User: The target is RNA polymerase subunit sigma-24 from Spirochaetales.

Target sequence: MFISSDGGFSQAEFRHLYETTFSLLYSVSYRIVGSEDAAEDICQEAFFKLYERQMRFPNEEEAKYWLIRVVKNASINYAKRKERERRAYQKAFRENSTPIPSGEGDYITKETREEIQQALNRLPENLRIVLYLKEYGDLNYKEIGRVLGISEGNVKVRVFRARERLIKELGLLSPEDGKIEEQKDMNEVSFTTKKDIDRATENGKDGEHVS

Starting nanobody: QVQLQESGGGLVMTGGSLRLSCAVSGRTDSLSSMAWFRQAPGKEREFVSGMNWFIGRTYSADSVKDRFTISRDKTKNTVYLQMNSLKPEDTAVYYCAARGLGRRFRSRGPEEYDYWGQGTQVTVSS

All structures and binding outcomes here are computed predictions, not measurements.

The first round is G102M, numbering sequentially along each chain. The binder's Gly102, in CDR3, only grazes the target's Phe14, Phe48 and Tyr51. How is binding affected?

Reply: Positively, by prediction, so this becomes the reference, the design that further mutations build on and are compared with. Met102 rests against Phe14 and Tyr51, probably filling an aromatic hollow that glycine leaves empty. The binder's Leu31 and Phe54 also gain contacts.

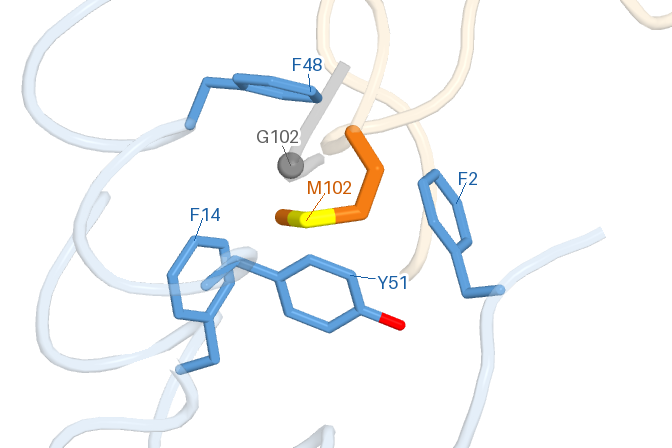
G102M beside target Phe14, Phe48 and Tyr51, with the old side chain gray, the new one orange and target residues blue. In every panel, a dashed line is a polar contact in that particular model; some don't hold up in repeat predictions, and the text doesn't count them.

User: The binder's Arg27, in CDR1, brushes target Gln11. Would R27N help or hurt the interaction?

Reply: Neither, really, in the prediction, and the reference stays. Asn27 has no lasting target contact, which suggests that arginine's light touch contributes little.

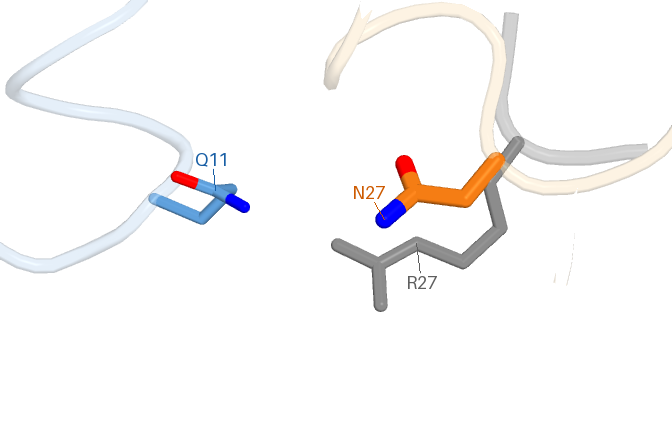
R27N with target Gln11.

User: Arg57, in the binder's CDR2, lies against target Glu36 and Asp37 and forms salt bridges with both and with Glu40. What is the expected outcome of R57N?

Reply: Probably greatly diminished binding, so Arg57 stays. The variant cannot be placed reliably on the target. A short, neutral amide presumably cannot replace a long, positive side chain reaching into this acidic cluster.

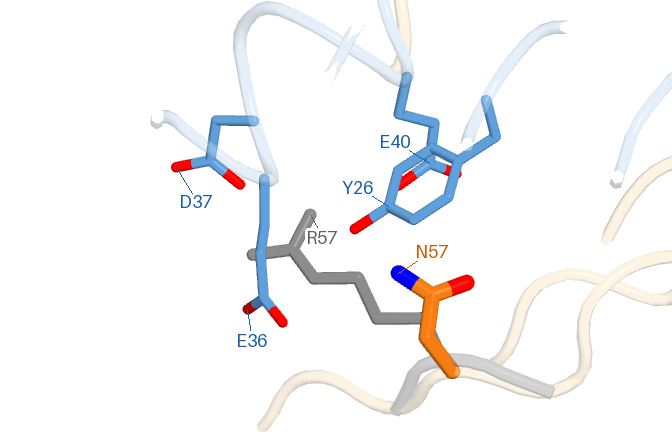
R57N laid onto the reference pose, with target Tyr26, Glu36, Asp37 and Glu40.

User: The binder's Thr28, in CDR1, just reaches target Arg15. Is T28L expected to increase affinity?

Reply: No, no real change is expected, and the reference keeps threonine. Leu28 finds no stable contact, so its extra hydrophobic surface seems to go unused. Binder Asp29 gains packing with target Arg15, and binder Arg106 a salt bridge with target Glu40, without net benefit.

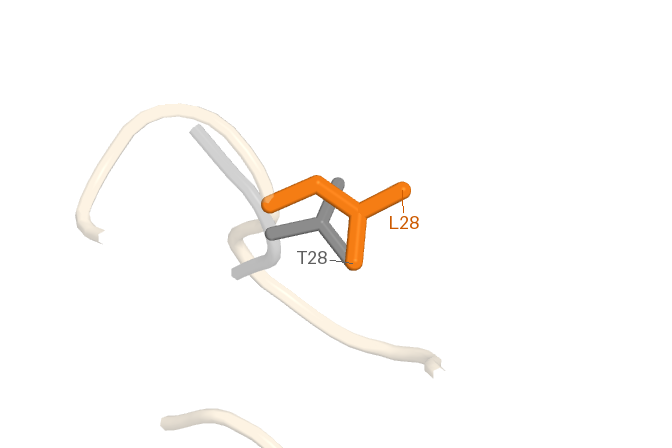
T28L, with the reference binder laid onto the new pose.

User: Asp114, in the binder's CDR3, has no persistent contact with the target. How does D114R affect binding?

Reply: Negatively, according to the prediction, so it is dropped. Arg114 makes no steady contact either, yet the binder shifts. Its Leu101 and Met102 gain contacts, while its Asn52 loses a hydrogen bond to target Glu40 and its Phe54 leaves target Phe22. Direct contacts don't explain this; the charge reversal may alter the loop's shape.

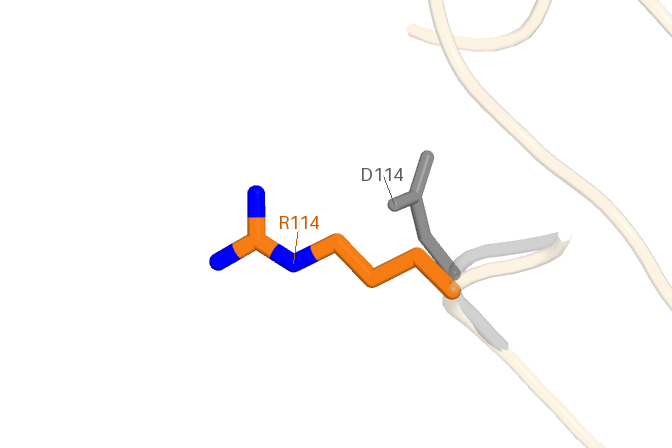
D114R, with the reference binder superposed on the new pose.

User: In CDR2, the binder's Ile55 sits against target Phe22, Ser23 and Tyr26, while its Arg57 pairs with the acidic cluster. Would I55W/R57N help or hurt?

Reply: It is predicted to hurt badly, and neither mutation is kept. No trustworthy pose emerges. R57N does the same alone, so tryptophan evidently fails to rescue it, but its own effect is unknown.

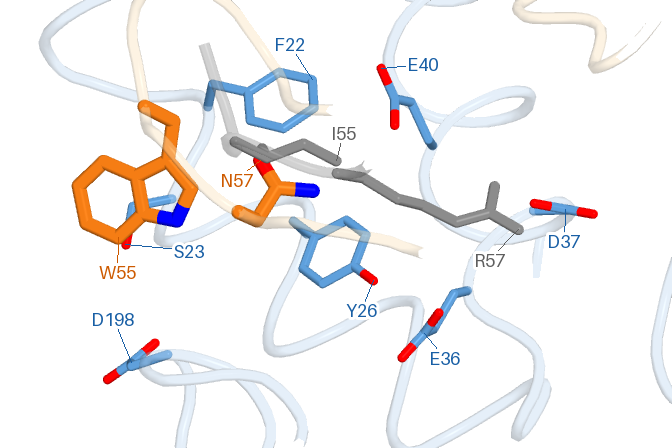
I55W/R57N with target Phe22, Ser23, Tyr26, Glu36, Asp37 and Glu40.

User: What outcome is expected from R57Q, which puts glutamine in place of the binder arginine that bridges to target Glu36, Asp37 and Glu40?

Reply: Probably much weaker binding, again without a dependable pose, and the reference stands. Glutamine reaches farther than asparagine but is just as neutral, which points to the positive charge as the likely requirement.

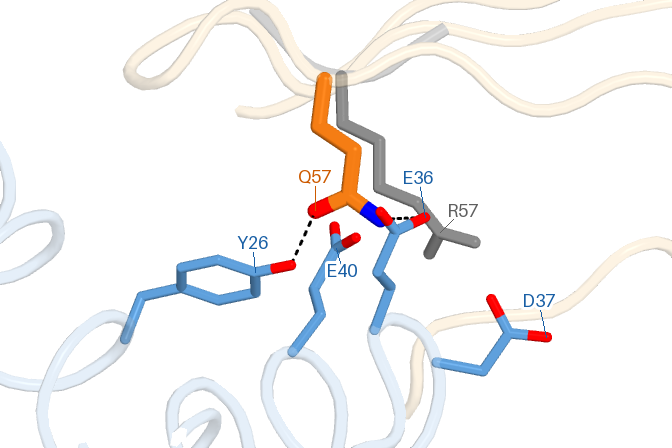
R57Q with target Tyr26, Glu36, Asp37 and Glu40.

User: The binder's Phe105, in CDR3, leans on target Gln44. Is F105I expected to raise affinity?

Reply: Yes, an increase is expected, and F105I joins G102M in the reference. The pose shifts, and Ile105 contacts target Phe22 and Gln44, with a backbone hydrogen bond to the latter. Binder Ile55 reaches target Glu40, though binder Leu31 and Phe54 lose contacts with target Arg15. The compact, branched side chain may let the loop's backbone settle closer.

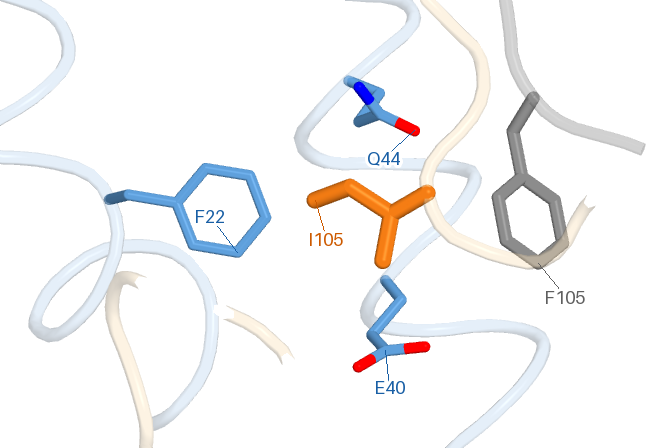
F105I with target Phe22, Glu40 and Gln44.

User: The binder's Leu31, in CDR1, now has no steady contact, and its Phe54, in CDR2, covers target Tyr18, Glu19 and Phe22. How is binding affected by L31I/F54I?

Reply: Positively, as modelled, and both mutations enter the reference. Ile31 has no steady contact either. Ile54 keeps Tyr18 and Phe22 but leaves Glu19, and binder Leu101 loses a backbone hydrogen bond to Tyr18. A smaller hydrophobe may suit the two rings without crowding the glutamate, but the contacts show no clear gain, and neither mutation can be credited alone.

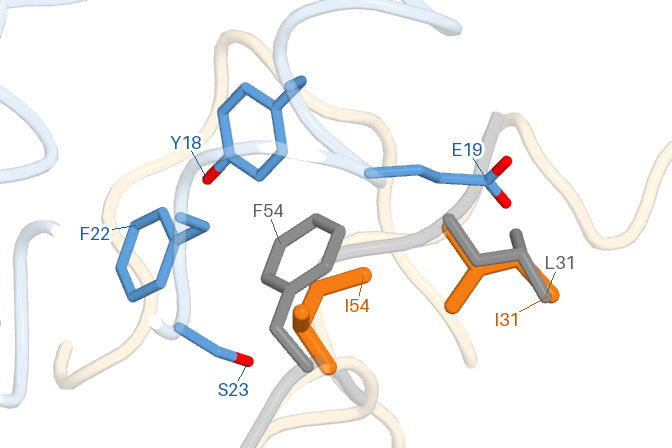
L31I/F54I with target Tyr18, Glu19, Phe22 and Ser23.

User: In this reference, binder Ile105 touches target Glu40 and Gln44, and its backbone hydrogen-bonds to Gln44. Would I105M help or hurt?

Reply: Hurt, and by a wide margin in the prediction, so isoleucine stays. Met105 still touches Gln44 but loses Glu40 and the hydrogen bond. The binder moves, drawing its Ile54 off target Phe22 and its Ile55 off target Ser23. Since phenylalanine and methionine are hydrophobic too, isoleucine's short, branched shape is probably what matters.

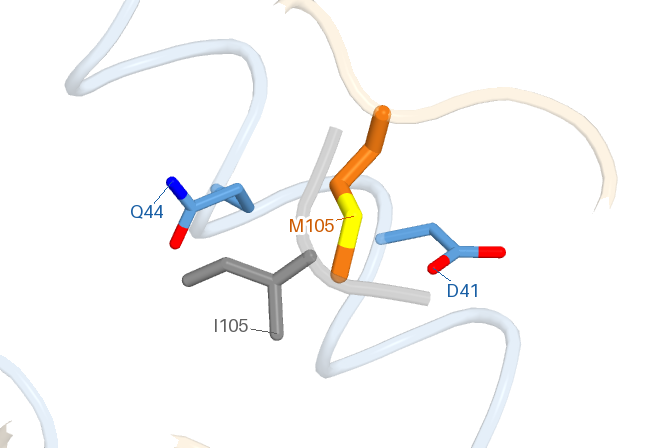
I105M with target Asp41 and Gln44.

User: Arg106, in the binder's CDR3, rests on target Asp37 and forms salt bridges with it and Asp41. What is the expected outcome of R106G?

Reply: Probably sharply diminished binding, so it is not kept. Gly106 scarcely reaches Asp41, and in the shifted pose binder Ile54 loses target Phe22 and binder Ile105 its hydrogen bond to target Gln44. Losing the charge pairs is the likely cause, perhaps compounded by a floppier loop.

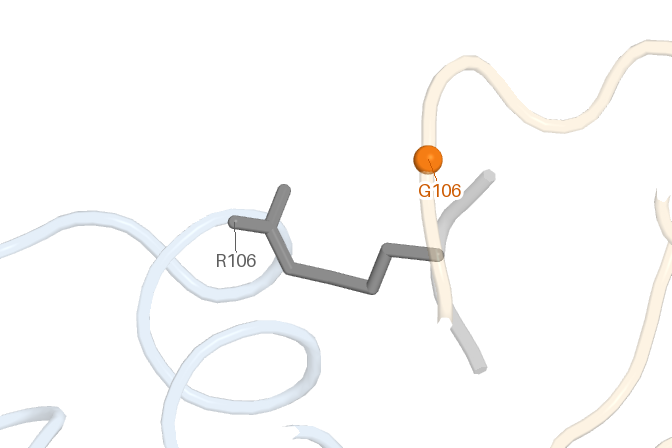
R106G, with the reference binder laid onto the new pose.

User: The binder's Arg104, also in CDR3, forms a salt bridge with target Glu45 and lies against Phe48. Is R104Y expected to increase affinity?

Reply: No, it is expected to stay about the same, and the reference keeps arginine. Tyr104 hydrogen-bonds to Glu45 and packs against both residues. Its hydroxyl and ring seem to cover arginine's polar and packing roles, so charge looks dispensable here.

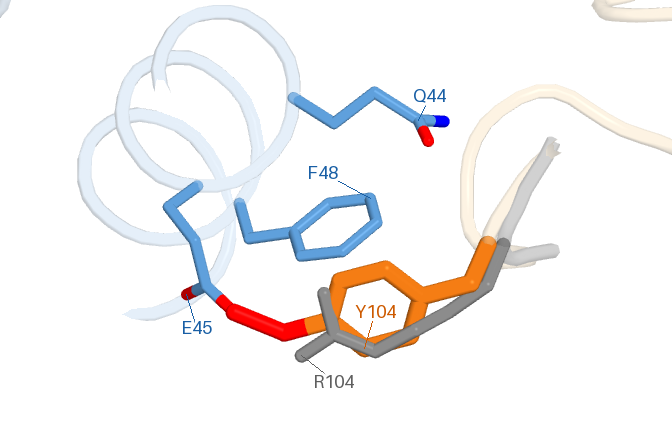
R104Y with target Gln44, Glu45 and Phe48.

User: Binder Ser30, in CDR1, skims target Arg15, while binder Ile105 contacts target Glu40 and Gln44. How does S30Q/I105N affect binding?

Reply: Very negatively, by prediction, and both are discarded. Gln30 only brushes target Gln11, and Asn105 hardly meets Gln44. The pose changes, adding some contacts but separating binder Ile54 from target Phe22 and binder Met102 from target Phe48. Losing isoleucine's fit is a plausible cause, given I105M, although S30Q may contribute.

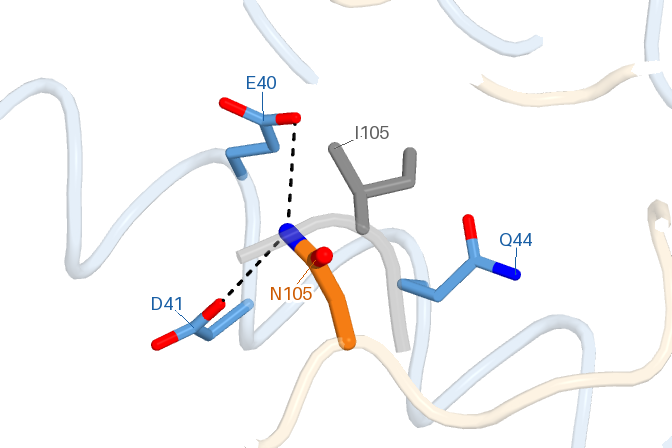
I105N with target Glu40, Asp41 and Gln44.

User: The binder's Asp29, in CDR1, packs and forms a salt bridge with target Arg15, but also sits near the like-charged Glu19. Would D29Q help or hurt?

Reply: It is predicted to hurt, so aspartate remains. The pose shifts, and Gln29 makes only glancing contact with Arg15 and Glu19. The salt bridge is apparently worth more than relief from the nearby repulsion.

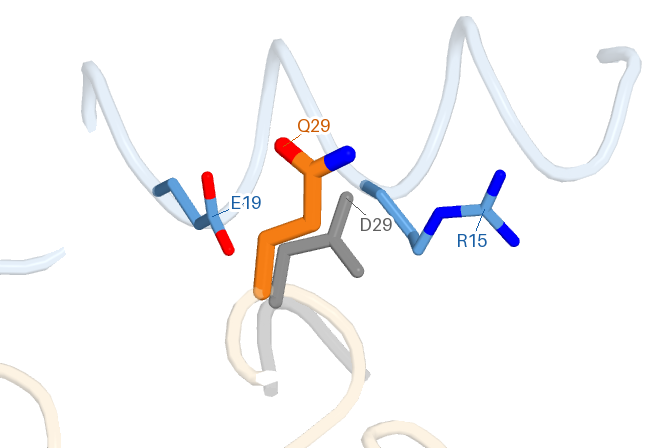
D29Q with target Arg15 and Glu19.

User: Binder Asn52, in CDR2, hydrogen-bonds to target Glu40, and binder Arg106 pairs with target Asp37 and Asp41. What is expected from N52R/R106N?

Reply: Probably diminished binding, and the reference is unchanged. In a shifted pose, Arg52 forms a salt bridge with Glu40, while Asn106 hydrogen-bonds to Asp41 and the backbone of Asp37. These may not repay the loss of Arg106's salt bridges, but the two mutations' effects cannot be separated.

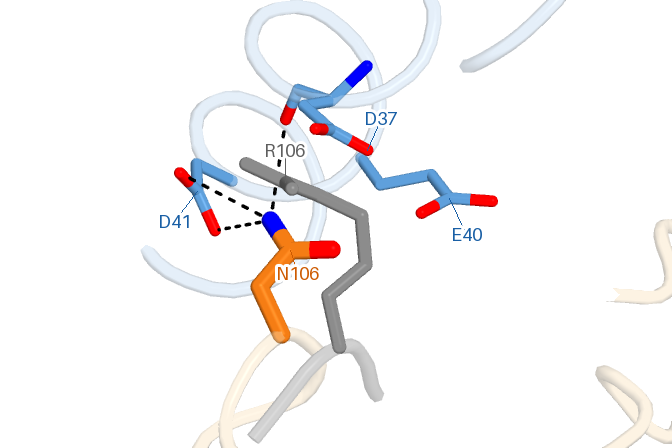
R106N with target Asp37, Glu40 and Asp41.

User: The binder's Met102 now nestles against target Phe14, Phe48 and Tyr51. Is M102P expected to increase affinity?

Reply: No, a large decrease is expected, and methionine stays. The variant has no reliable placement. Proline probably lacks the reach to fill the aromatic hollow, and its ring may force the CDR3 backbone into an unsuitable shape.

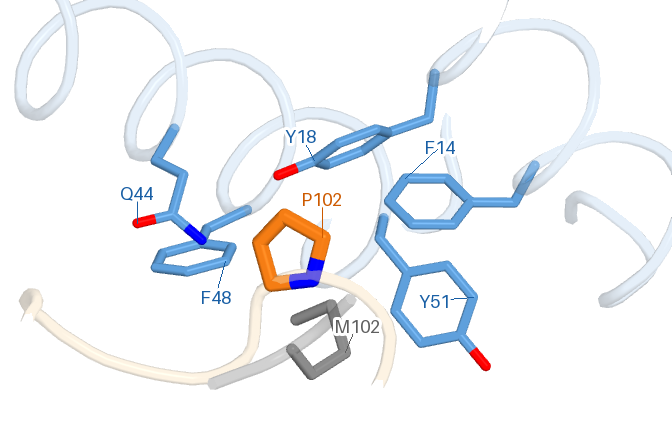
M102P laid onto the reference pose, with target Phe14, Tyr18, Gln44, Phe48 and Tyr51.

User: Binder Arg27 now lies near the like-charged target Arg15, and binder Leu101, in CDR3, packs against target Phe14, Arg15 and Tyr18. How is binding affected by R27F/L101R?

Reply: Negatively, in the prediction, so neither is carried forward. Neither new side chain holds a target contact. CDR1 gains other contacts, but binder Asp29 loses its salt bridge and binder Ile105 its backbone hydrogen bond. Arginine plausibly suits leucine's site poorly, among aromatic rings and beside Arg15, though this pair does not isolate it.

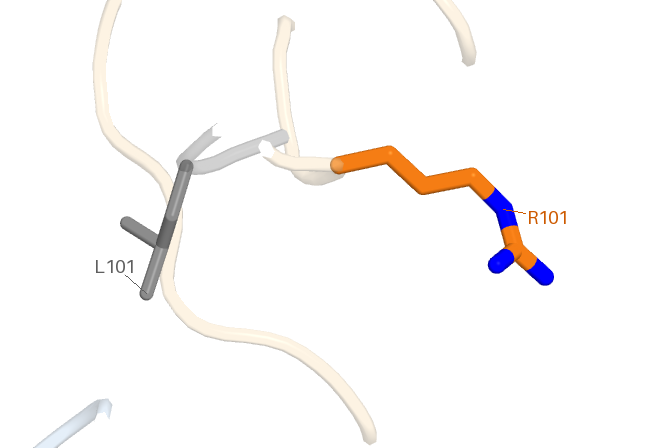
L101R, with the reference binder superposed on the new pose.

User: The binder's Ser32, in CDR1, lightly touches target Tyr18. Would S32M help or hurt?

Reply: It is predicted to hurt a great deal, and serine stays. Met32 does pack against target Phe14 and Tyr18, but the binder shifts and its Asp29 loses the salt bridge to target Arg15. The added bulk may displace the binder at a patch that its Leu101 already occupies.

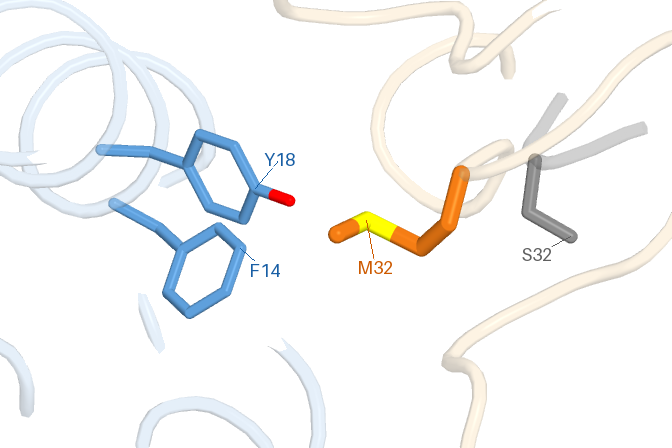
S32M with target Phe14 and Tyr18.

User: Which design comes out best overall?

Reply: The one carrying L31I/F54I/G102M/F105I. It is predicted to bind far better than the starting nanobody, with moderate confidence in the modelled interface.

Final sequence: QVQLQESGGGLVMTGGSLRLSCAVSGRTDSISSMAWFRQAPGKEREFVSGMNWIIGRTYSADSVKDRFTISRDKTKNTVYLQMNSLKPEDTAVYYCAARGLMRRIRSRGPEEYDYWGQGTQVTVSS

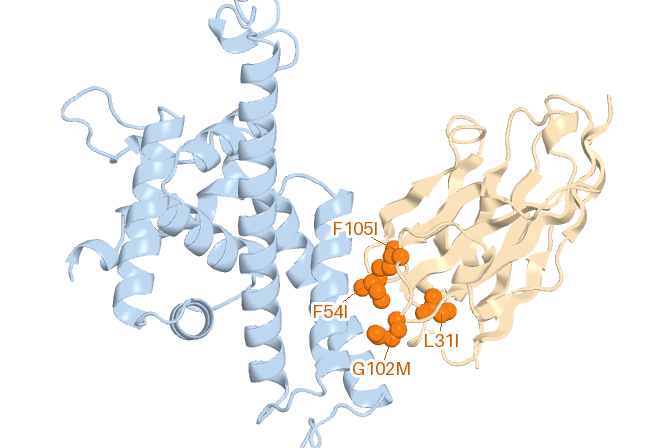
The whole final complex, with the target pale blue, the binder pale orange and the side chains of L31I/F54I/G102M/F105I as orange spheres.

User: What does this target want from a binder?

Reply: The predictions favor positive charge against its acidic patch and well-fitted hydrophobic side chains against its aromatic residues, all on helices. The binder's Arg57 pairs with target Glu36, Asp37 and Glu40, and its Arg106 with target Asp37 and Asp41. Binder Asn52 and Tyr59 add hydrogen bonds to Glu40, while an acidic residue at binder position 29 complements target Arg15.

For packing, they favor binder Met102 against target Phe14, Phe48 and Tyr51, with binder Leu101 beside it on target Phe14, Arg15 and Tyr18. The binder's Ile54 and Ile55 cover target Tyr18, Phe22, Ser23 and Tyr26. At binder position 105, compact, branched isoleucine fares best of the residues tried, with its backbone bonded to target Gln44. Position 104 accepts arginine or tyrosine, both able to engage target Glu45 and Phe48, and the single mutations at binder positions 27 and 28 matter little.

The predictions argue against neutralizing binder positions 29, 57 or 106, or placing proline at 102 or methionine at 32 or 105. They also disfavor reversing the charge at 114, even though that residue has no steady contact with the target.